Nanobody edits against a regulator of ribonuclease activity B domain

The binder covered a surface made of several strands, a flanking helix and a loop near the end of the target chain, where acidic side chains lay among aromatic and aliphatic ones. The target was a regulator of ribonuclease activity B domain-containing protein from Pseudomonadota, possibly just one domain of it. All structures and outcomes here were computed, and none was checked by experiment.

Target sequence: MSLNLPLVDEARLAAEWEADKAVLANLAANGDVARIARPVDVSFKGSEKDFERVLTIASQFGFVELDREEDEDGDLFLFLECEQPVDEQSIRALTRKCLQIEILCGVEYDGWGCEARTGGVH

Starting nanobody (VHH): EVQLVESGGGLVQPGRSLTLSCAASGFTFRITYMGWYRQAPGKQRELVAAIKFKRITYADSVKGRFTISRDNAKNSIYLQMNSLRPEDTALYYCAAFAFGKGGAWYWGQGTQVTVSS

The two are predicted to dock like this:
């Protein structure tokens, strides 16, 4: 049985895209080659119960569990990972997926990150 | 104000060792990724070593010679570079990524390592 993917609020997508653009611009300015696939990590804030809900569906979004952490305020974080490029189309799709998980599981999407891939392709 | 400050570069003979340090300051949230990149003249910047949570990654060219370590209490990372070769000559950059609202990559100014007779 496939998941019914929720509609994501377009104002939220626009806000996330502004932050994502800044990350992409920073990577590119430091030599990143966006089309190179690499491990890309995503972070969610929530409860342990909500994280278990996320993990029941994570593989359908292409994610595996990476780690869990607690910050100094006692807030809990779940980190997931997938393998993908970081071109604009790929990151816009990533953020949509994460916001769908936010809606489905009651977690808060906290952002993404990856290693820079600068290799000498030329 | 967020800052990454590298130190420990210098001129050394082949086969010798150096330790690089990078101290992070001005962060108000958890740093989840820190690493070392290097850029030689006329080349693109390349990953040398990184720590992400408990995972350590090394470039193939430095495995067995370089060791990355982290002191979370000081928000600092170190690169122990042994058996240095002329091809290790580069400007070495510290980099960090902090997740959360307005997440971003941060880069230091770089510290020069020159390996020459």
């Amino acid at each position: 049985m496939s998941l019914n993917l929720p509609l994501v609020d377009e104002a939220r997508l626009a806000a996330e895209w502004e932050a994502d653009k800044a990350v992409l611009a920073n990577l590119a300015a430091n030599g990143d080659v966006a089309r190179i696939a690499r491990p890309v990590d995503v972070s969610f804030k929530g409860s342990e119960k909500d994280f278990e809900r996320v993990l029941t569906i994570a593989s359908q979004f292409g994610f595996v569990e990476l780690d869990r952490e607690e910050d100094e305020d006692g807030d809990l974080f779940l980190f997931l990972e997938c393998e993908q490029p970081v071109d604009e189309q790929s990151i816009r799709a990533l953020t949509r997926k994460c916001l769908q998980i936010e809606i489905l599981c009651g977690v808060e999407y906290d952002g993404w990150g990856c290693e820079a891939r600068t290799g000498g392709v030329h | 104000e967020v800052q990454l400050v590298e130190s420990g570069g210098g001129l050394v003979q082949p086969g010798r060792s150096l330790t690089l340090s990078c101290a992070a300051s001005g962060f108000t949230f958890r740093i989840t990724y820190m690493g070392w990149y290097r850029q030689a003249p006329g080349k693109q910047r390349e990953l040398v070593a990184a720590i992400k949570f408990k995972r350590i990654t090394y470039a193939d060219s430095v495995k067995g010679r370089f060791t990355i370590s982290r002191d979370n209490a000081k928000n600092s990372i170190y690169l122990q570079m042994n058996s240095l070769r002329p091809e290790d000559t580069a400007l070495y950059y510290c980099a960090a990524f902090a997740f959360g609202k307005g997440g971003a990559w941060y880069w230091g100014q770089g510290t020069q390592v020159t390996v020459s007779s």

Residues were numbered sequentially along each chain, without an antibody numbering scheme. Each mutant was made from, and compared with, the best design so far, initially the starting nanobody.

1. Threonine 57 to asparagine, with phenylalanine 99 to leucine, left the ranking about the same, and neither edit was kept. In CDR2, both residues at position 57 only grazed target Glu115. In CDR3, Phe99 had lain across target Asp41, Ser43, Phe79 and Gly111 to Gly113, whereas the smaller leucine reached only Phe79 and Trp112. Retaining those aromatic partners may have been enough.

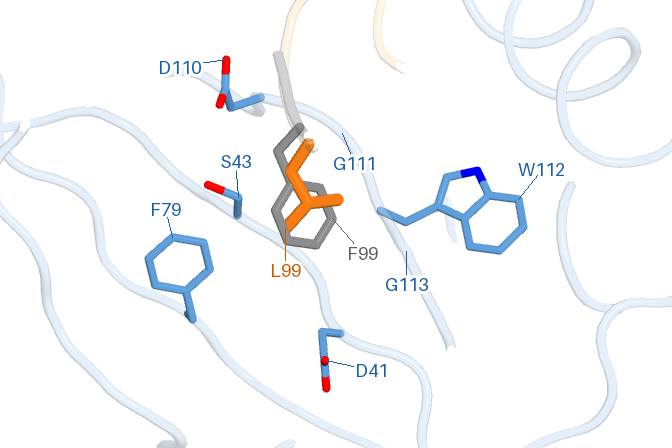
Phenylalanine 99 to leucine, with the old side chain gray, the new one orange, and target residues including Phe79 and Trp112 blue. Here and below, any dashes link polar atoms that lie close in one sampled model; only those that persist from model to model count as bonds in the text.

2. Phenylalanine 53 to tryptophan was strongly disfavored by the calculation and was dropped. Phe53 in CDR2 had rested against target Leu66, Asp67, Glu69 and Phe79. The mutant could not be placed reliably on the target, so its contacts were unknown, but the larger indole may have been too bulky for this patch.

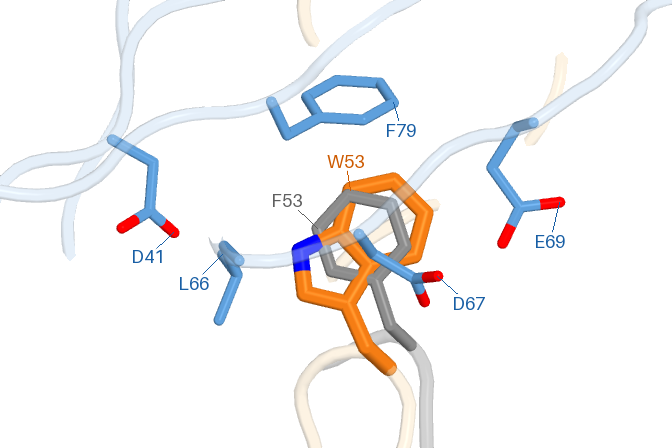
Phenylalanine 53 to tryptophan, with target Leu66, Asp67, Glu69 and Phe79.

3. Tyrosine 33 to arginine, with phenylalanine 99 to leucine, ranked worse and was set aside. Tyr33 in CDR1 had leaned on target Glu115, and binder Phe99 on the strands, but the mutant's pose was too uncertain to assign new contacts. Since the leucine had been tolerated in mutant 1, suspicion fell on the arginine, despite the acidic surroundings.

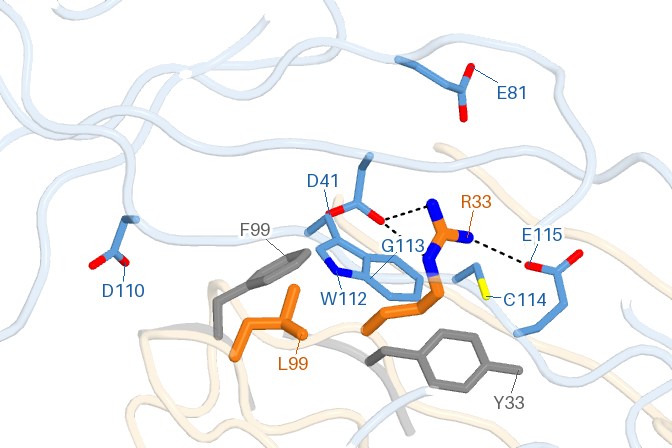
Tyrosine 33 to arginine and phenylalanine 99 to leucine, with target Asp41, Trp112 and Glu115.

4. With phenylalanine 99 to leucine and lysine 101 to arginine, computed binding hardly moved, and the starting design stayed. Binder Leu99 again covered less than the ring had, holding target Ser43, Phe79 and Trp112. At CDR3 position 101, arginine merely brushed target Asp110, as lysine had, and formed no salt bridge.

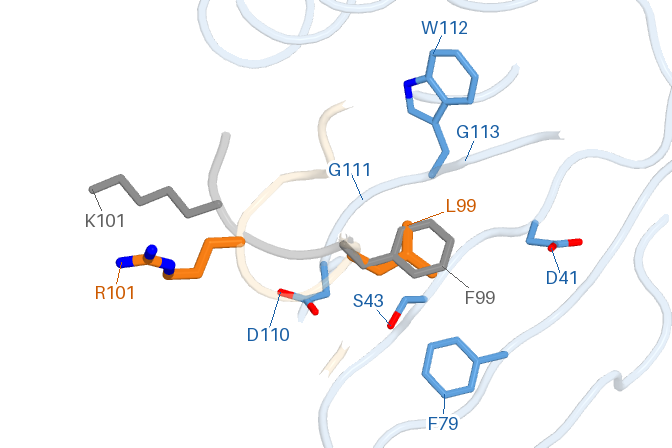
Phenylalanine 99 to leucine and lysine 101 to arginine, with target Ser43, Phe79, Asp110 and Trp112.

5. Arginine 30 to lysine ranked level with the best design so far and was not adopted. Arg30 in CDR1 had formed a salt bridge with target Glu69 and a hydrogen bond to the Glu70 backbone, while lysine only skirted that acidic stretch. New hydrogen bonds elsewhere, including one from binder Tyr33 to target Asp41, may have offset the loss.

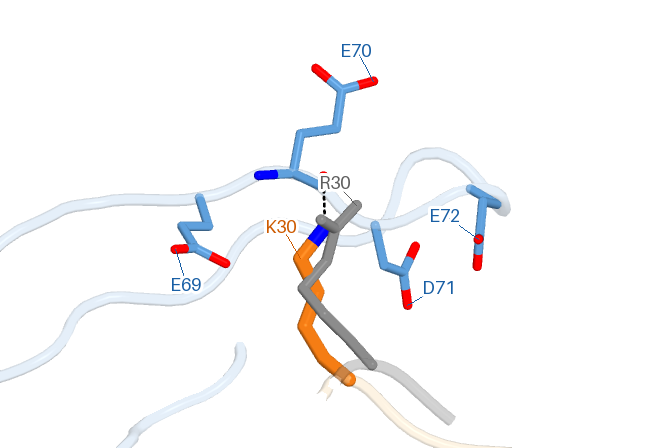
Arginine 30 to lysine, beside target Glu69, Glu70 and Asp71.

6. Lysine 52 to arginine, with lysine 101 to arginine, was expected to enhance affinity, and both edits were carried forward. Lys52 in CDR2 had formed salt bridges with target Asp41 and Glu81; arginine kept them, added Glu115 and lay against Pro39. Binder Arg101 went from lysine's marginal contact to a salt bridge with target Glu16 and a hydrogen bond to the Tyr109 backbone, although it approached the target's positive Arg12. The longer reach and broad hydrogen-bonding head of arginine plausibly suited these carboxylates. Neither edit was tested alone, and Arg101 had not made these contacts in mutant 4.

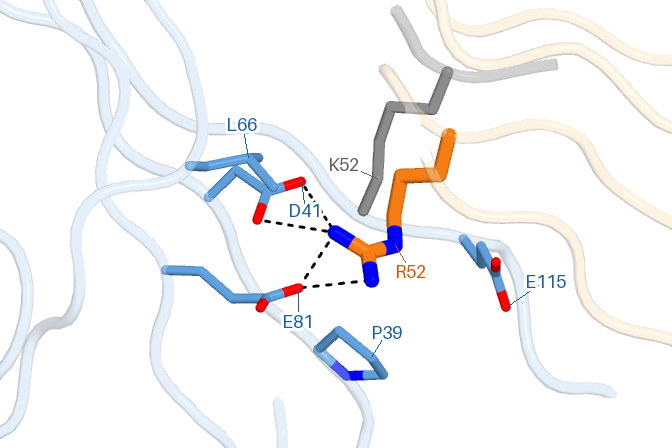
Lysine 52 to arginine, among target Pro39, Asp41, Glu81 and Glu115.

7. Phenylalanine 97 to lysine, with glycine 100 to glutamate, sent computed binding sharply down, and the pair was discarded. In CDR3, Phe97 had sat on target Val23, Trp112 and Gly113, while Gly100 skimmed target Asp110 to Trp112. No dependable pose emerged for the mutant. A charge on a nonpolar patch, or a carboxylate beside an aspartate, could each have been costly.

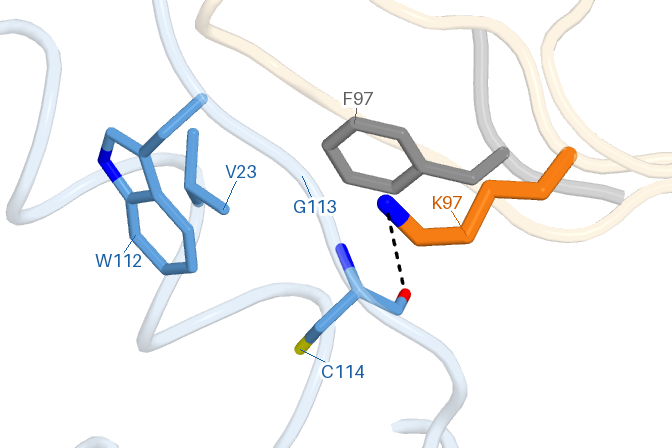
Phenylalanine 97 to lysine, with target Val23, Trp112 and Gly113.

8. Arginine 52 to leucine ranked worse, so arginine remained. Leucine gave up the salt bridges to target Asp41, Glu81 and Glu115 and scarcely reached Asp41 and Leu66. Binder Arg55 picked up a bridge to target Asp41, apparently without making up the difference. This single edit suggested that the acidic cluster favored a long, positive side chain at binder position 52.

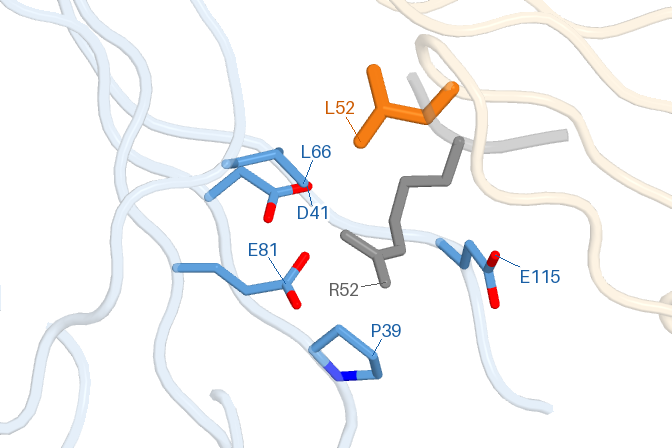
Arginine 52 to leucine, facing target Asp41, Leu66, Glu81 and Glu115.

9. Glycine 102 to histidine was neither favored nor disfavored by the calculation, and glycine was retained. Both residues made only glancing contact with Ala19 on the target helix, so the added ring in CDR3 seemed to find little to engage.

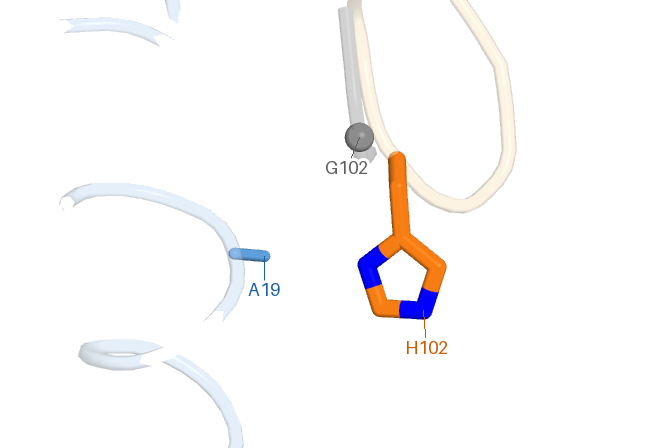
Glycine 102 to histidine, near target Ala19.

10. Arginine 30 to tryptophan, with arginine 52 to glycine, was expected to reduce affinity and was not kept. Binder Arg30 had only lightly touched target Glu69 in this background, whereas tryptophan spread over Glu69 to Asp71, Phe77 and Phe79. Binder Gly52, however, lost all of arginine's salt bridges and had no lasting contact. As in mutant 8, leaving the acidic cluster without this partner was the likely cost, and it could have masked any benefit from tryptophan.

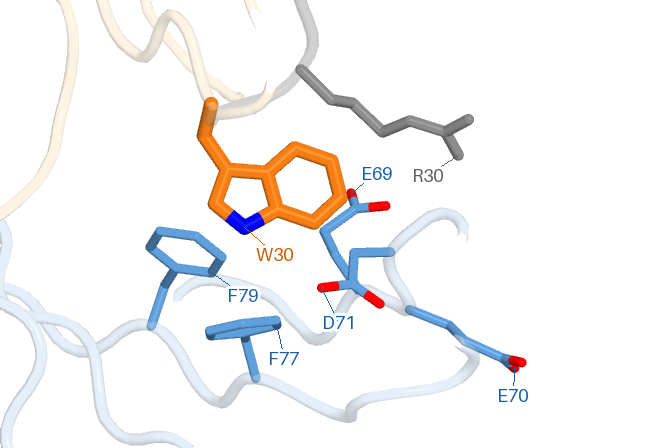
Arginine 30 to tryptophan, with the old binder laid onto the new pose beside target Glu69, Phe77 and Phe79.

11. Phenylalanine 97 to leucine, with glycine 100 to arginine, was disfavored by the calculation and dropped. Binder Leu97 still met target Gly113 but lost Val23 and Trp112. Binder Arg100 only grazed target Asp110, with no salt bridge despite the opposite charge. Thinner nonpolar packing or the loss of glycine's backbone freedom could have been responsible.

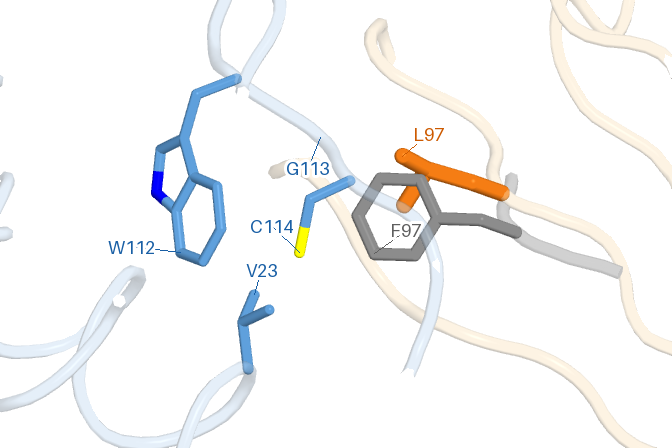
Phenylalanine 97 to leucine, with target Val23, Trp112 and Gly113.

12. Tyrosine 33 to histidine, with threonine 57 to asparagine, ranked far better and became the best design so far. Binder His33 kept tyrosine's hydrogen bond to target Asp41 and its packing against Cys114, while shedding contacts with Gly113 and Glu115. Binder Asn57 hydrogen-bonded to target Glu115, as threonine had. Elsewhere, binder Arg30 regained its salt bridge to target Glu69, and binder Trp105 gained a hydrogen bond to the target's Cys114 backbone. The edited residues' own contacts did not explain so large a gain. A smaller ring may have let the interface settle, but the credit belonged to the pair, since Asn57 had been tried only in another combination.

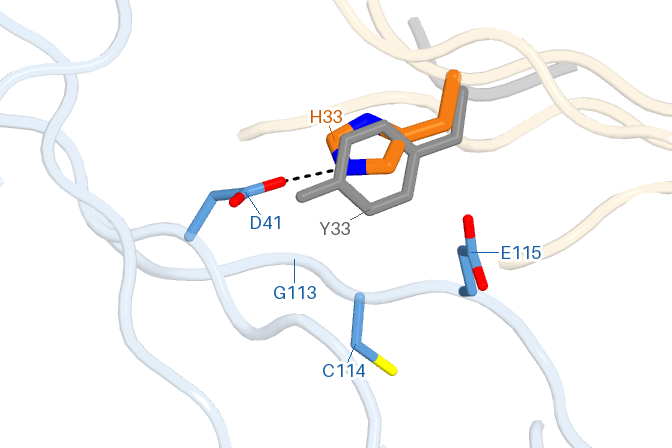
Tyrosine 33 to histidine, beside target Asp41, Gly113, Cys114 and Glu115.

13. After arginine 55 to lysine, computed binding went down, and the edit was rejected. Both side chains reached from CDR2 to lie against target Leu66 and pair with Glu81, so the direct contacts offered no clear cause. Binder Arg52 did lose its packing against target Asp41, hinting at a small shift around the acidic cluster.

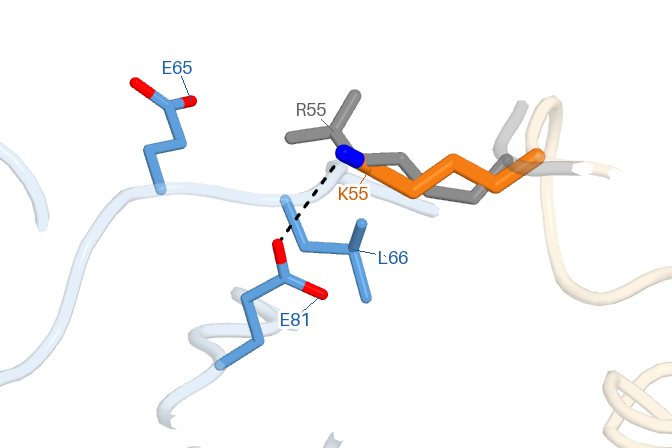
Arginine 55 to lysine, with target Glu65, Leu66 and Glu81.

14. Phenylalanine 29 to arginine was favored by the calculation and carried forward. Neither residue at this CDR1 position made a persistent contact with the target. Binder Ala104 came to rest on target Asn26, while binder Arg101 lost a backbone hydrogen bond with target Asp110. The effect was presumably indirect, and the contacts left it unexplained.

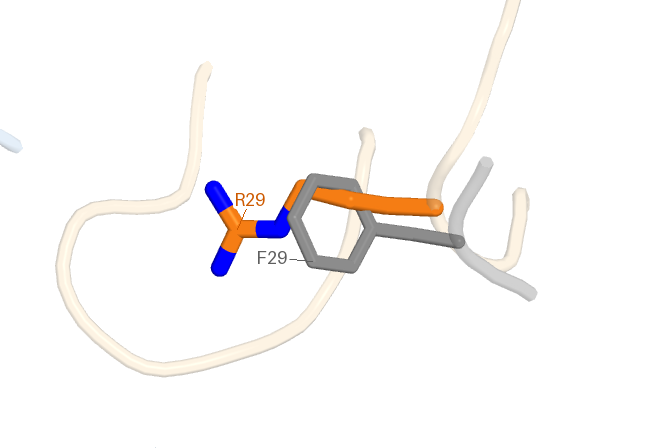
Phenylalanine 29 to arginine, with no target residue near enough to be drawn.

15. Phenylalanine 97 to tryptophan, with glycine 100 to valine, ranked far worse and was discarded. Binder Phe97 by then rested only on target Gly113; tryptophan added Val23 and Trp112, along with a hydrogen bond to the latter's backbone. Binder Val100 lost glycine's light contact with target Asp110 to Trp112. The branched valine may have distorted CDR3, or the indole may have crowded it, and the loss of binder Ala104's contact with target Asn26 fitted either reading.

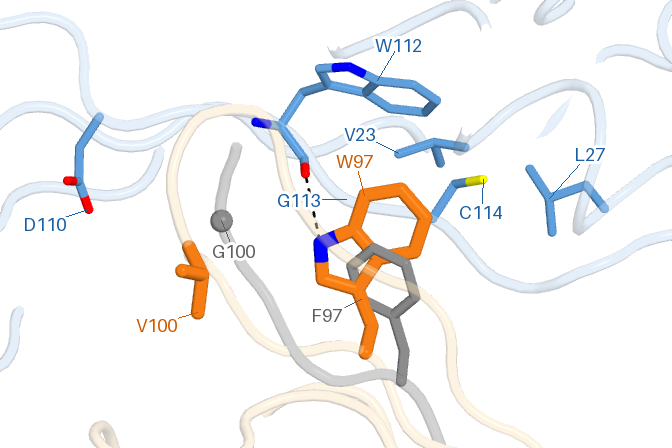
Phenylalanine 97 to tryptophan and glycine 100 to valine, with target Val23, Asp110, Trp112 and Gly113.

16. Histidine 33 to phenylalanine, with arginine 101 to lysine, was expected to reduce affinity greatly, and neither edit was kept. Binder Phe33 lay against target Glu115 and lacked histidine's hydrogen bond to Asp41 and contact with Cys114. Binder Lys101 preserved the salt bridge to target Glu16 and the hydrogen bond to the Tyr109 backbone. Binder Asn57 also lost its bond to target Glu115. The nonpolar ring at position 33 seemed the likelier cause, though it was not isolated.

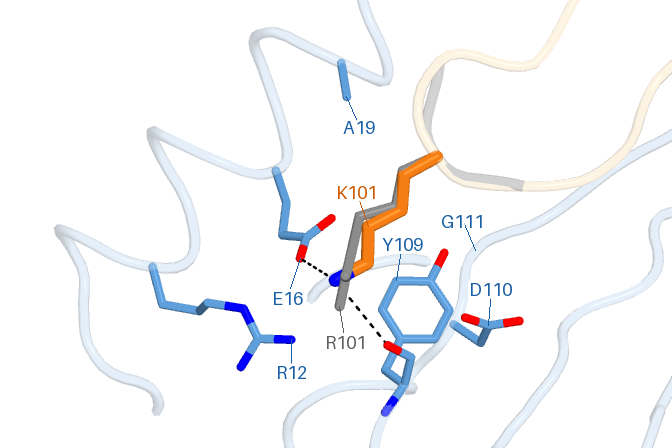
Arginine 101 to lysine, among target Arg12, Glu16, Tyr109 and Asp110.

17. Phenylalanine 53 to tyrosine, with tryptophan 105 to methionine, brought computed binding down and was set aside. Binder Tyr53 kept target Leu66, Asp67 and Phe79 but traded Asp41 for Glu69. In CDR3, Met105 still met target Asn26, Leu27 and Ala116, but lost Glu115 and the hydrogen bond to the Cys114 backbone. Methionine's lack of a side-chain donor may have mattered, as may tyrosine's added hydroxyl.

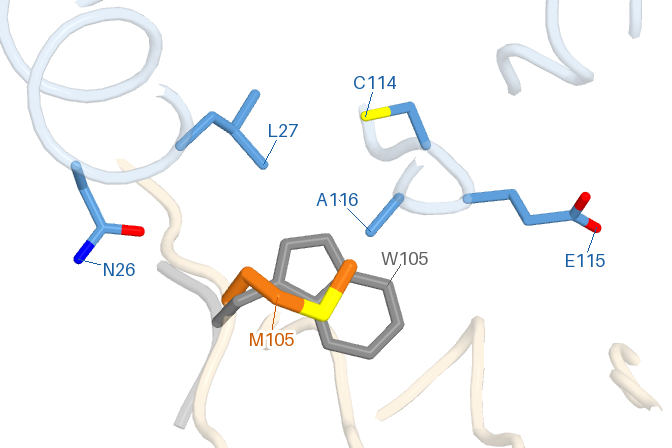
Tryptophan 105 to methionine, with target Asn26, Leu27, Cys114 and Ala116.

The best design overall was mutant 14, which ranked far better than the start and had a confidently predicted interface. It carried phenylalanine 29 to arginine, tyrosine 33 to histidine, lysine 52 to arginine, threonine 57 to asparagine and lysine 101 to arginine.

Final sequence: EVQLVESGGGLVQPGRSLTLSCAASGFTRRITHMGWYRQAPGKQRELVAAIRFKRINYADSVKGRFTISRDNAKNSIYLQMNSLRPEDTALYYCAAFAFGRGGAWYWGQGTQVTVSS

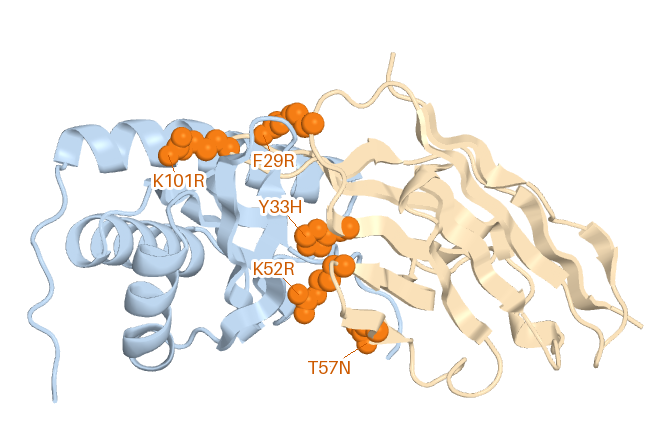
The whole final complex, with the target pale blue, the binder pale orange and the side chains that differ from the start as orange spheres.

The predictions favored a binder that met the target's carboxylates with arginines: Arg52 at target Asp41 and Glu81, Arg55 at target Glu81, and Arg101 at target Glu16. Single edits supported the first two, while the last was only tested in pairs. Compact polar side chains, binder His33 and Asn57, were favored together and hydrogen-bonded to target Asp41 and Glu115, respectively. Aromatic binder residues supplied much of the packing, with Phe53, Phe97 and Phe99 on the strands and Trp105 between the helix and the end loop. Binder Arg29 was also favored, without a steady contact of its own.

The calculation tolerated lysine at binder position 30, histidine at 102 and, in two pairings, leucine at 99. It argued against removing the charge at 52, substituting lysine at 55 or enlarging 53 to tryptophan. On the weaker evidence of paired edits, it also disfavored arginine or phenylalanine at 33, tyrosine at 53 with methionine at 105, and every joint replacement of Phe97 and Gly100 tried, even one that added contacts.